Designing a nanobody against a phosphatidylethanolamine-binding protein

The target is a phosphatidylethanolamine-binding protein from Acetobacteraceae, or possibly one domain of it. Its site combines a short hydrophobic helix with nearby strands and loops rich in acidic residues.

Target sequence: MGVMTVTLAMAPGPGFPEGSPAHRYILALALDGDGRPDAPAWIADEEPWPAMRIRPGETDIRGDVQYDEDSGWSLRFFNQADDRSDAPATGLTVHETLRPGAYVTVNEPEGEARSFRVVGVEAV

Starting nanobody (VHH) sequence: QLQLVESGGGLVQAGGSLRLSCTASGSVDNQGWFRQGPGKEREFVAYIFWAGGSEYYADSVKGRFTISRDNAKNTLYLQMNSLKSEDTAVYYCAAREDPDGTRYVWGKGTRVTVSS

Folding the sequences together gives this model.
């Protein structure tokens, strides 16, 4: 299976009782047979899996998907000025098959874990 | 900028062994080996997380190749045993530690030729 584009939008939670369709992550992920991020595929893929963070009133920032066997999946985002990652990684916890309507927990380094909803899964 | 330099390639008879080395100019945690045979696309061979971490292998080399890392020498190894003609390729060391938009750093490669 090739890499899919998975789009996440902020689900209802603190400060956003109805969620926020403008707060998004756009991720390139290969999915295994259970529809979860495929660690063997990430390890074997010579190409990075891009990530994008979109927040209202902020410039979109680019990054990529990372995997560590101990801490799991995360996103690293590059500094806009020099394409270096200065921020701690953003944790990504997948609880279920990634299909529209599924939820993903995003652990942003500056705040509490927050639920995002899968709003799209598209072949690249 | 991180640089990776492979060594240890050469001509070897089928059934023989060879050990490749990859020395990095800076600290890296995640490294792997890829190879490109004549007329083929580059393919995954082996990968290791931090020294002592889990090792991953392509099916075609499992049981014959061993990846390892010496942190004191900042060097990644690939021990290749029971070599076959289909292992003939340029072998590349790669690391995922470069954040500057190249996203992955590659060595120049070292050539391995397995004769029958």
């Amino acid at each position: 299976m090739g890499v899919m584009t998975v789009t996440l939008a902020m689900a209802p939670g603190p400060g956003f009782p109805e969620g926020s369709p403008a707060h998004r992550y756009i991720l390139a992920l290969a999915l295994d047979g259970d529809g979860r991020p495929d660690a063997p595929a990430w390890i074997a893929d010579e190409e990075p899996w891009p990530a994008m963070r979109i927040r209202p009133g902020e410039t979109d920032i680019r990054g990529d998907v990372q995997y560590d066997e101990d801490s799991g999946w995360s996103l690293r985002f590059f500094n806009q000025a020099d394409d270096r990652s200065d921020a701690p990684a953003t944790g990504l916890t997948v609880h279920e098959t990634l299909r529209p309507g599924a939820y993903v927990t995003v652990n942003e380094p500056e705040g509490e874990a927050r639920s995002f909803r899968v709003v799209g899964v598209e072949a690249v | 900028q991180l640089q990776l330099v492979e060594s240890g390639g050469g001509l070897v008879q089928a059934g023989g062994s060879l050990r490749l080395s990859c020395t990095a100019s800076g600290s890296v945690d995640n490294q792997g080996w890829f190879r490109q045979g004549p007329g083929k696309e580059r393919e995954f061979v082996a990968y290791i997380f931090w020294a002592g971490g889990s090792e991953y292998y392509a099916d075609s080399v499992k049981g014959r190749f061993t990846i390892s890392r010496d942190n004191a020498k900042n060097t990644l190894y690939l021990q290749m045993n029971s070599l076959k003609s289909e292992d003939t390729a340029v072998y590349y060391c790669a690391a995922r530690e470069d954040p500057d938009g190249t996203r992955y750093v590659w060595g120049k490669g070292t050539r391995v030729t397995v004769s029958s």

All structures and binding effects described here are computed, not measured. Numbering runs sequentially along each chain and follows no antibody scheme. Target residues are identified as such, and all others belong to the binder.

At the start, Phe44, Tyr47, Phe49 and Tyr56 surround target Ile43 on the helix, Arg96 rests against target Trp42, and Arg42 forms a salt bridge with target Glu46. Each variant is built on and compared with the current lead, initially this design. Its edits carry forward only if it takes the lead.

The first variant combines Asn30Gln and Arg103Gly. Asn30 has no stable contact, while Arg103 lies against target Pro48. The variant is predicted to bind more tightly and becomes the current lead. Gly103 only grazes the target, but Gln30 hydrogen-bonds to the backbone of target Tyr67. The longer amide's reach may explain the gain, though neither edit is tested alone.

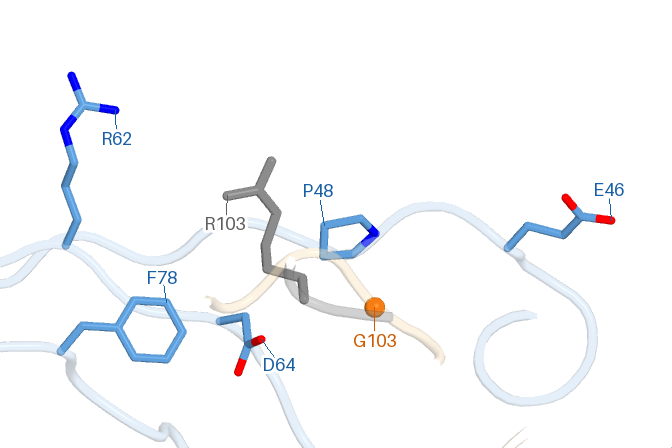
Arg103Gly near target Glu46 and Pro48, with the old side chain gray, the new residue orange and target residues blue. Here and below, any dashes link polar atoms that lie close in one sampled model; some don't hold up in repeat predictions, and the text doesn't count them.

Tyr56Val and Tyr104Phe alter two contacts with target Ile43: Tyr56 packs against it, and Tyr104 now hydrogen-bonds to its backbone. This pair comes out far behind in the prediction, with no reliable binding geometry. Valine offers less surface and phenylalanine lacks the hydroxyl, so either could loosen the hold on the helix.

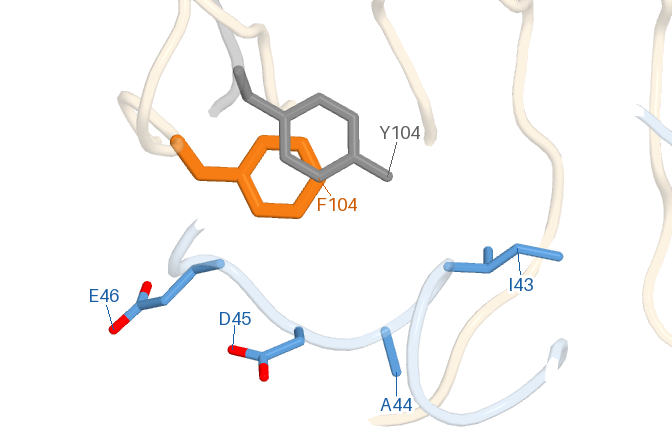
Tyr104Phe beside target Ile43 and Glu46.

Next come Ser54Arg, Pro99Tyr and Gly103Lys. Ser54 hydrogen-bonds to target Glu69, while the other two make little contact. Binding is predicted to be weaker. The nanobody sits differently, with Arg54 forming salt bridges to target Asp45 and Glu47, the Tyr99 backbone bonding to target Arg24, and Lys103 unpartnered. The new charge pairs apparently do not compensate for leaving the earlier arrangement.

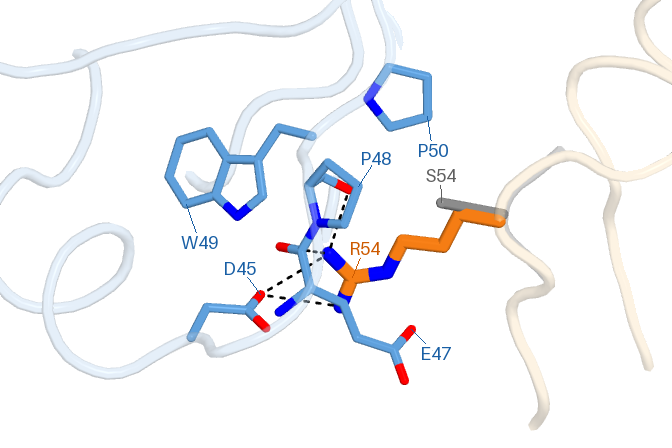
Ser54Arg near target Asp45 and Glu47, with the old binder overlaid on the new pose.

Ser54His and Tyr104Trp replace the hydrogen-bond partners of target Glu69 and the target Ile43 backbone, respectively. The variant is predicted to bind much more weakly and cannot be placed with confidence. Both edits trade a hydroxyl-bearing residue for a bulkier one, which may fit poorly.

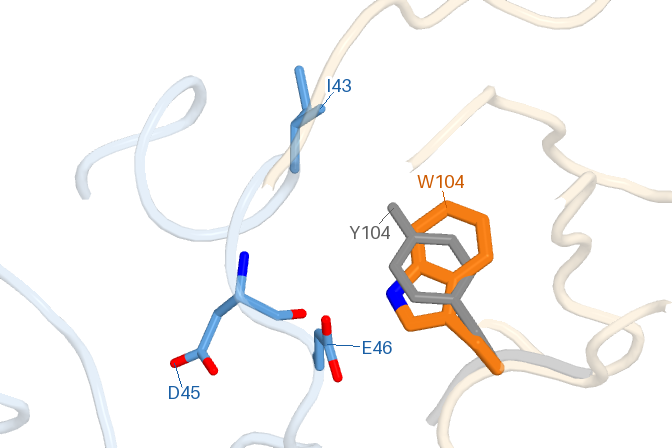
Tyr104Trp on the earlier pose, near target Ile43 and Glu46.

Gln30Ile and Arg96Leu exchange polar side chains for hydrocarbons. Gln30 bonds to the backbone of target Tyr67, and Arg96 both packs against target Trp42 and bonds to its backbone. The prediction puts this variant far behind, without a dependable pose. Neither new side chain can donate a hydrogen bond, a plausible cause.

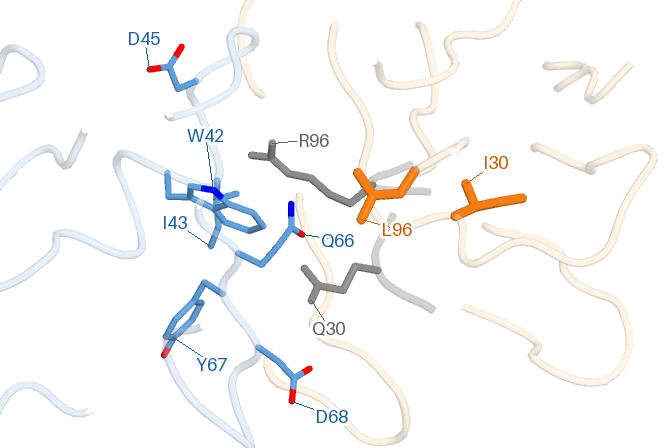
Arg96Leu and Gln30Ile on the earlier pose, near target Trp42 and Tyr67.

Tyr56Asn changes a ring lying on target Ile43, and Asp100Ser changes a residue that brushes target Phe78. Predicted binding is much weaker, and no clear placement emerges. This second loss involving Tyr56 suggests that its ring matters, although another edit accompanies it each time.

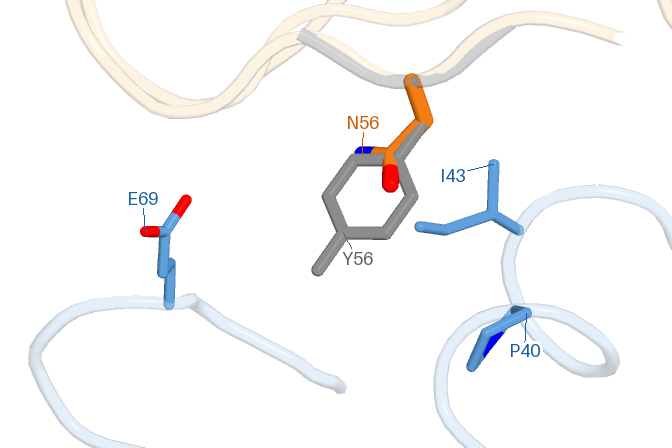
Tyr56Asn on the earlier pose, near target Pro40 and Ile43.

Pro99Gly and Asp100Gly lie in the third binding loop, where Pro99 has no lasting contact and Asp100 skims target Phe78. The variant comes out ahead in the prediction and takes the lead. The backbones of Gly100 and Gly101 bond to target Arg76, Glu97 pairs with target Arg84, and Thr102 meets target Pro48, although Arg96 loses its hydrogen bond. Glycine's flexibility probably lets the loop settle against the surface.

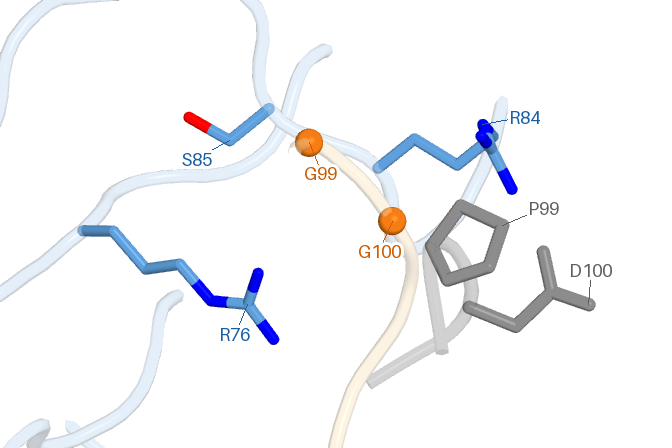
Asp100Gly and Pro99Gly near target Arg76 and Arg84, with the old binder overlaid on the new pose.

Another variant carries Trp50Val, Ser54Thr and Gly103Glu. Trp50 covers target Glu69 and Asp70, Ser54 bonds to target Glu69, and Gly103 lightly touches target Pro48, Asp64 and Arg76. It is predicted to bind far more weakly. Val50 loses contact, Thr54 keeps a hydrogen bond, and Glu103 packs against target Pro48. Adding a carboxylate to such acidic surroundings may be the main cost.

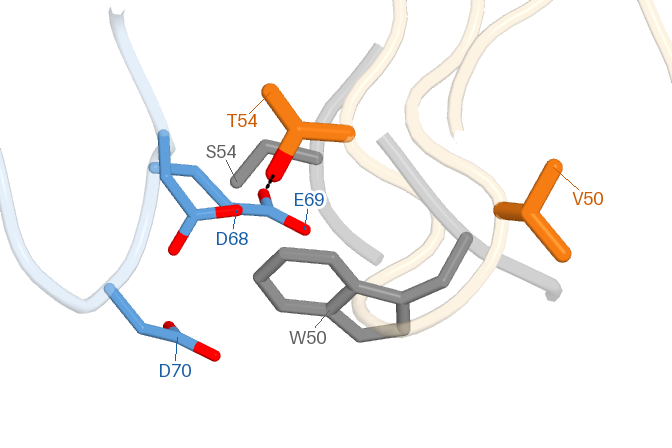
Ser54Thr and Trp50Val near target Glu69 and Asp70.

Gly101Ser and Thr102Ala affect a backbone bond to target Arg76 and packing against target Pro48 and Phe78, respectively. Tighter binding is predicted, making this the current lead. Both contacts persist, and Gly100 gains a backbone-to-backbone bond with target Ser85. The benefit may come from a subtle change in loop shape.

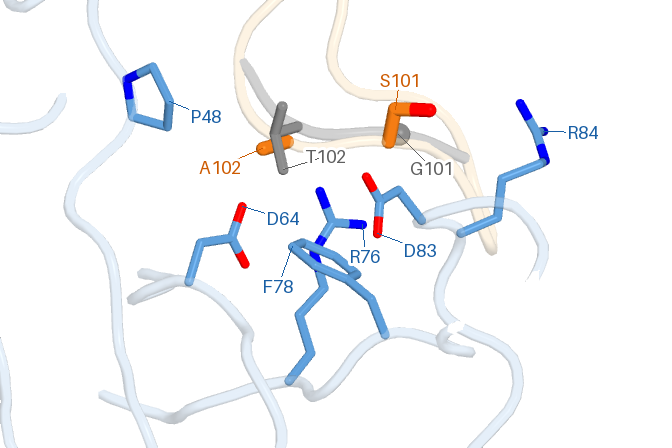
Thr102Ala and Gly101Ser among target Pro48, Arg76 and Phe78.

Gln31Met, Ala51Ser and Ser54Thr follow. Of the old residues, only Ser54 has a steady partner, target Glu69. The variant comes out ahead in the prediction, and all three edits are kept. Ser51 hydrogen-bonds to target Glu69 and Asp70, while Thr54 and the backbones of Gly52 and Gly53 bond to target Glu69. Met31 makes no stable contact, and Trp50 loses its packing. Surrounding the carboxylates with small hydrogen-bond donors is the likely advantage.

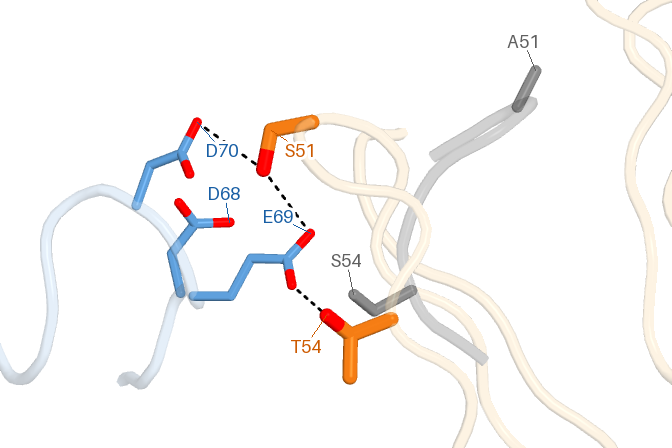
Ser54Thr and Ala51Ser beside target Glu69 and Asp70.

Asp29Ala edits a residue without a regular partner, and Gly103Arg one that grazes target Pro48, Asp64 and Arg76. Predicted binding is about unchanged, so the current lead stays. Arg103 forms a salt bridge with target Glu47, but hydrogen bonds from Ser51, Glu97 and Gly100 are lost as other contacts appear. Gains and losses may cancel.

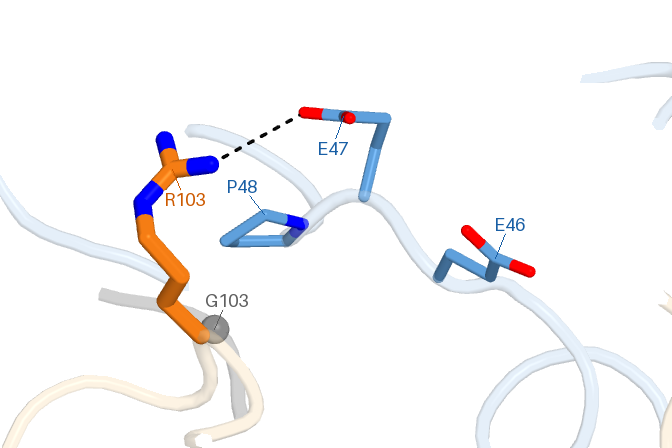
Gly103Arg near target Glu47 and Pro48.

Asp98Ser and Gly99Pro alter a loosely engaged stretch: Asp98 has no fixed contact, and Gly99 skims target Arg76, Arg84 and Ser85. The variant comes out about level in the prediction and is not retained. Both new residues touch the target only lightly, which may be why little changes.

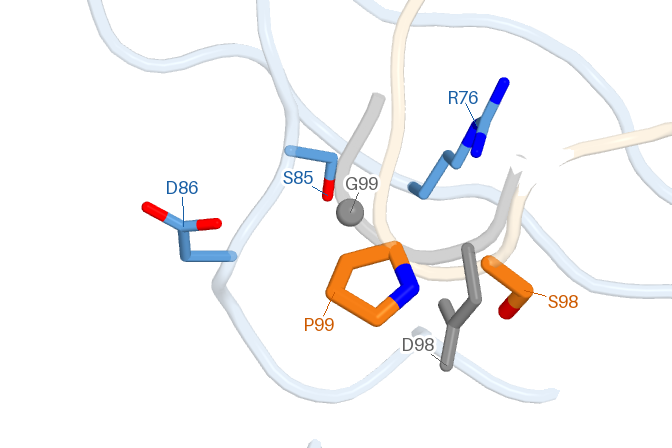
Gly99Pro and Asp98Ser near target Arg76, Ser85 and Asp86.

Arg96Trp and Gly103Tyr introduce large rings where Arg96 holds target Trp42 and Gly103 sits lightly near target Pro48. The design is predicted to bind much more weakly, and its position is uncertain. Crowding or the loss of arginine's fit against the helix could be responsible.

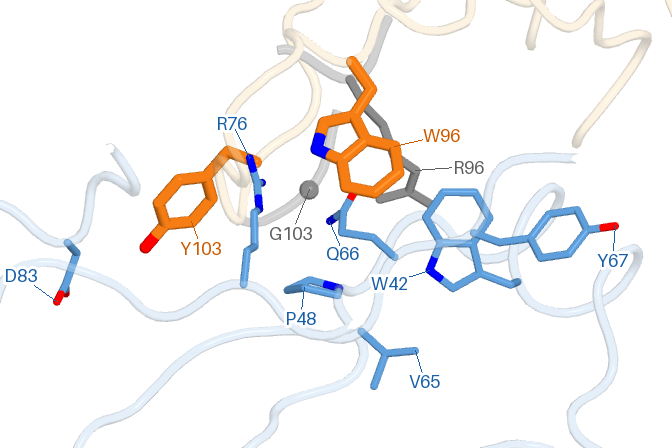
Arg96Trp and Gly103Tyr on the earlier pose, near target Trp42 and Pro48.

In Gln30Asp, Trp50Val and Asp98Val, only the first edit replaces an engaged residue, as Gln30 lies on target Trp42 and bonds to the target Tyr67 backbone. This variant falls behind in the prediction. Asp30 scarcely reaches either partner, neither valine makes a lasting contact, and Ser51 switches to target Asp68. Aspartate is shorter than glutamine and lacks its donor group, which probably contributes.

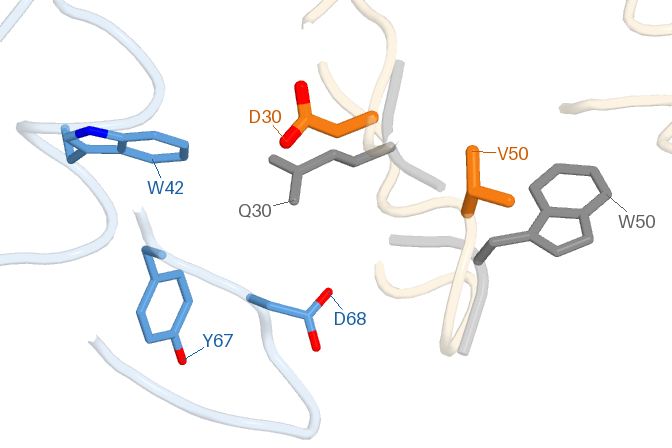
Gln30Asp and Trp50Val with target Trp42, Tyr67 and Asp68.

Tyr47Trp, Gly52Arg and Tyr104Val change two tyrosines contacting target Ile43 and a glycine whose backbone bonds to target Glu69. Weaker binding is predicted. Trp47 keeps its packing and Arg52 adds salt bridges to target Glu69 and Asp70, but Val104 loses the bond to the helix, and Gly53 loses its bond to target Glu69. These and other losses seem to outweigh the added charge pairing.

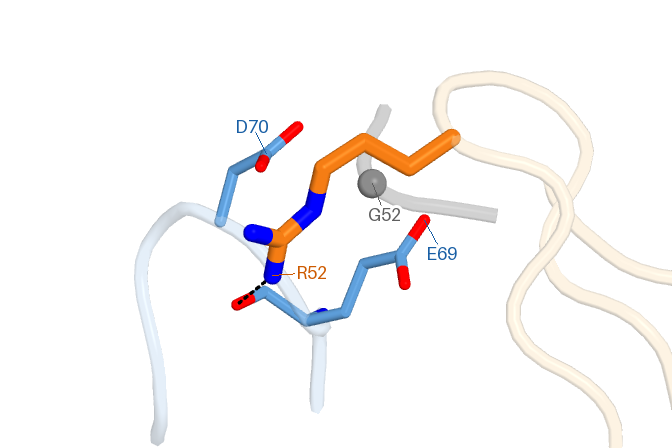
Gly52Arg beside target Glu69 and Asp70.

The next combination is Trp50Val, Gly100Val and Gly103Arg. Trp50 has no steady partner, the Gly100 backbone bonds to target Arg76 and Ser85, and Gly103 only brushes the surface. The variant is predicted to bind more tightly and becomes the current lead. Val100 packs against target Arg84 and bonds through its backbone to target Gln66, while Val50 stays unengaged. Arg103 pairs with target Glu47, Asp98 pairs with target Arg76, and Ser101 contacts target Asp64 and Phe78, though some earlier hydrogen bonds disappear. Since Gly103Arg brought no gain alongside Asp29Ala, Val100 or the combination may be what counts.

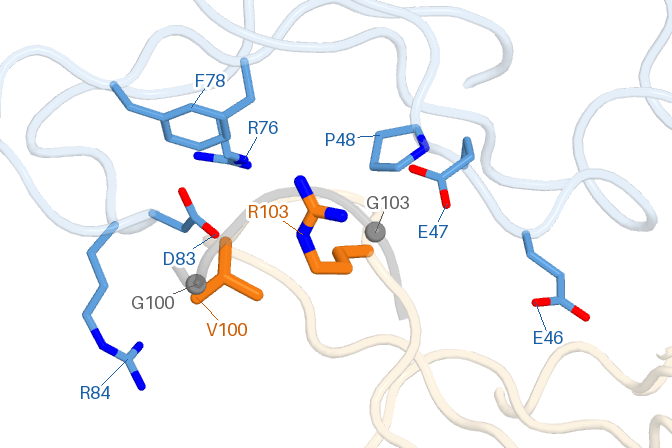
Gly100Val and Gly103Arg with target Glu47, Pro48 and Arg84.

Phe49His, Gly52Lys and Tyr104His come together. Phe49 packs against target Ile43 and Tyr67 through Glu69, the Gly52 backbone bonds to target Glu69, and Tyr104 contacts target Ile43 and Glu46. The variant comes out far behind in the prediction. His49 makes only glancing contact, His104 shifts its bond to the target Glu46 backbone, and Lys52 pairs with target Asp70 while Ser51 and Gly53 lose bonds. A salt bridge again appears to be a poor exchange for close fit.

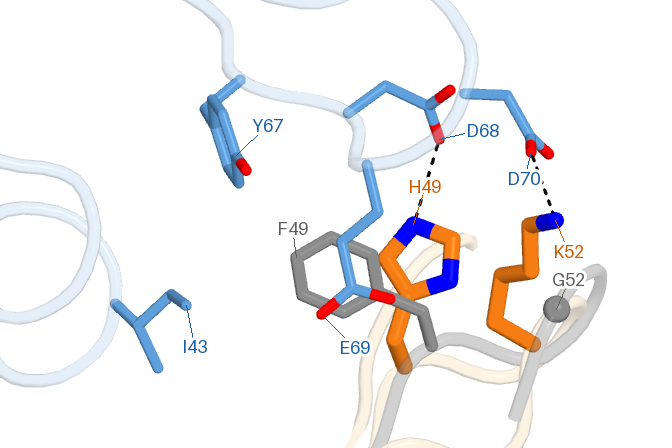
Phe49His and Gly52Lys near target Ile43, Glu69 and Asp70.

Tyr47Pro and Gly53Tyr replace a ring against target Ile43 and a glycine whose backbone bonds to target Glu69. Predicted binding weakens greatly, with no trustworthy pose. Proline may distort the binder's strand as well as remove packing, and tyrosine may not suit the turn.

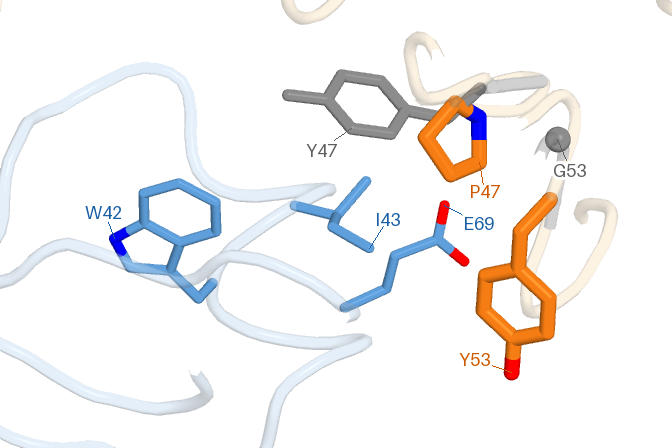
Tyr47Pro and Gly53Tyr on the earlier pose, near target Ile43 and Glu69.

Tyr47Phe, Phe49Leu and Tyr56Glu all edit rings around target Ile43, with Tyr56 also touching target Pro40. This variant is predicted to bind far more weakly, and its placement is unresolved. Disruption of the aromatic cluster is the likely reason, particularly with a charge placed beside hydrophobic residues.

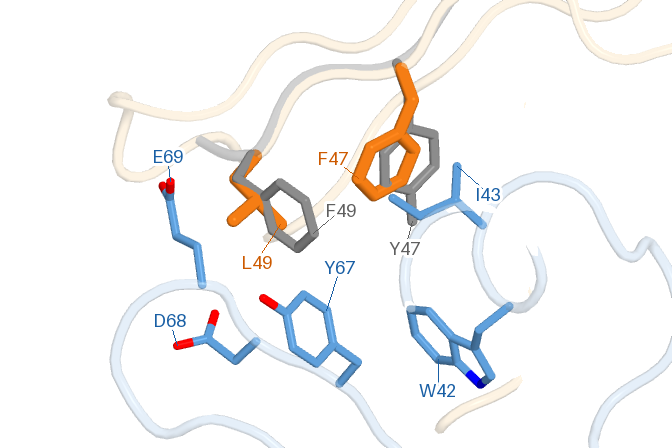
Phe49Leu and Tyr47Phe on the earlier pose, near target Ile43 and Tyr67.

The best design is the lead that added Trp50Val, Gly100Val and Gly103Arg. It comes out far ahead of the start in the prediction, with a confidently modelled interface. Its net edits are Asn30Gln, Gln31Met, Trp50Val, Ala51Ser, Ser54Thr, Pro99Gly, Asp100Val, Gly101Ser and Thr102Ala, with position 103 back to arginine.

Final sequence: QLQLVESGGGLVQAGGSLRLSCTASGSVDQMGWFRQGPGKEREFVAYIFVSGGTEYYADSVKGRFTISRDNAKNTLYLQMNSLKSEDTAVYYCAAREDGVSARYVWGKGTRVTVSS

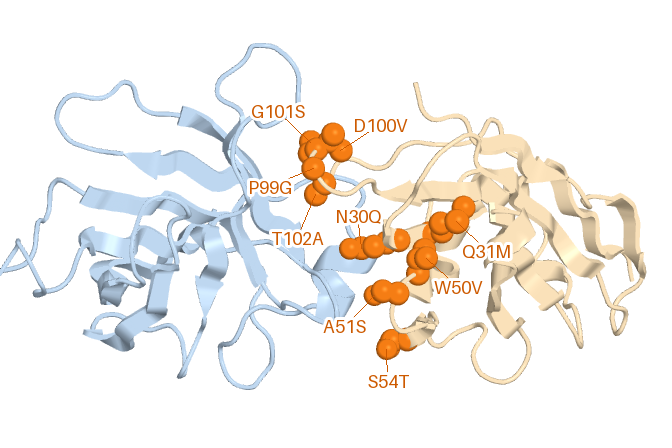
The final complex, with the target pale blue, the binder pale orange and side chains that differ from the start as orange spheres.

For this target, the predictions favor aromatic rings at binder positions 44, 47, 49 and 56 around target Ile43, with Tyr104 bonding to its backbone and the long polar Gln30 and Arg96 against target Trp42. Phe34, Arg42 and Trp106 hold target Glu46, although they were never varied. At target Glu69 and Asp70, the predictions favor small residues at positions 51 to 54, offering hydroxyls and backbone amides. The third loop does best with compact residues at 99 to 102, flanked by Asp98 and Arg103 pairing with target Arg76 and Glu47.

Because edits were made in groups, individual preferences remain inferences. The predictions argue against stripping the aromatic cluster, replacing Arg96 or Tyr104, placing acids at 30, 56 or 103, and putting bulky residues at 52 to 54, even where they form new salt bridges.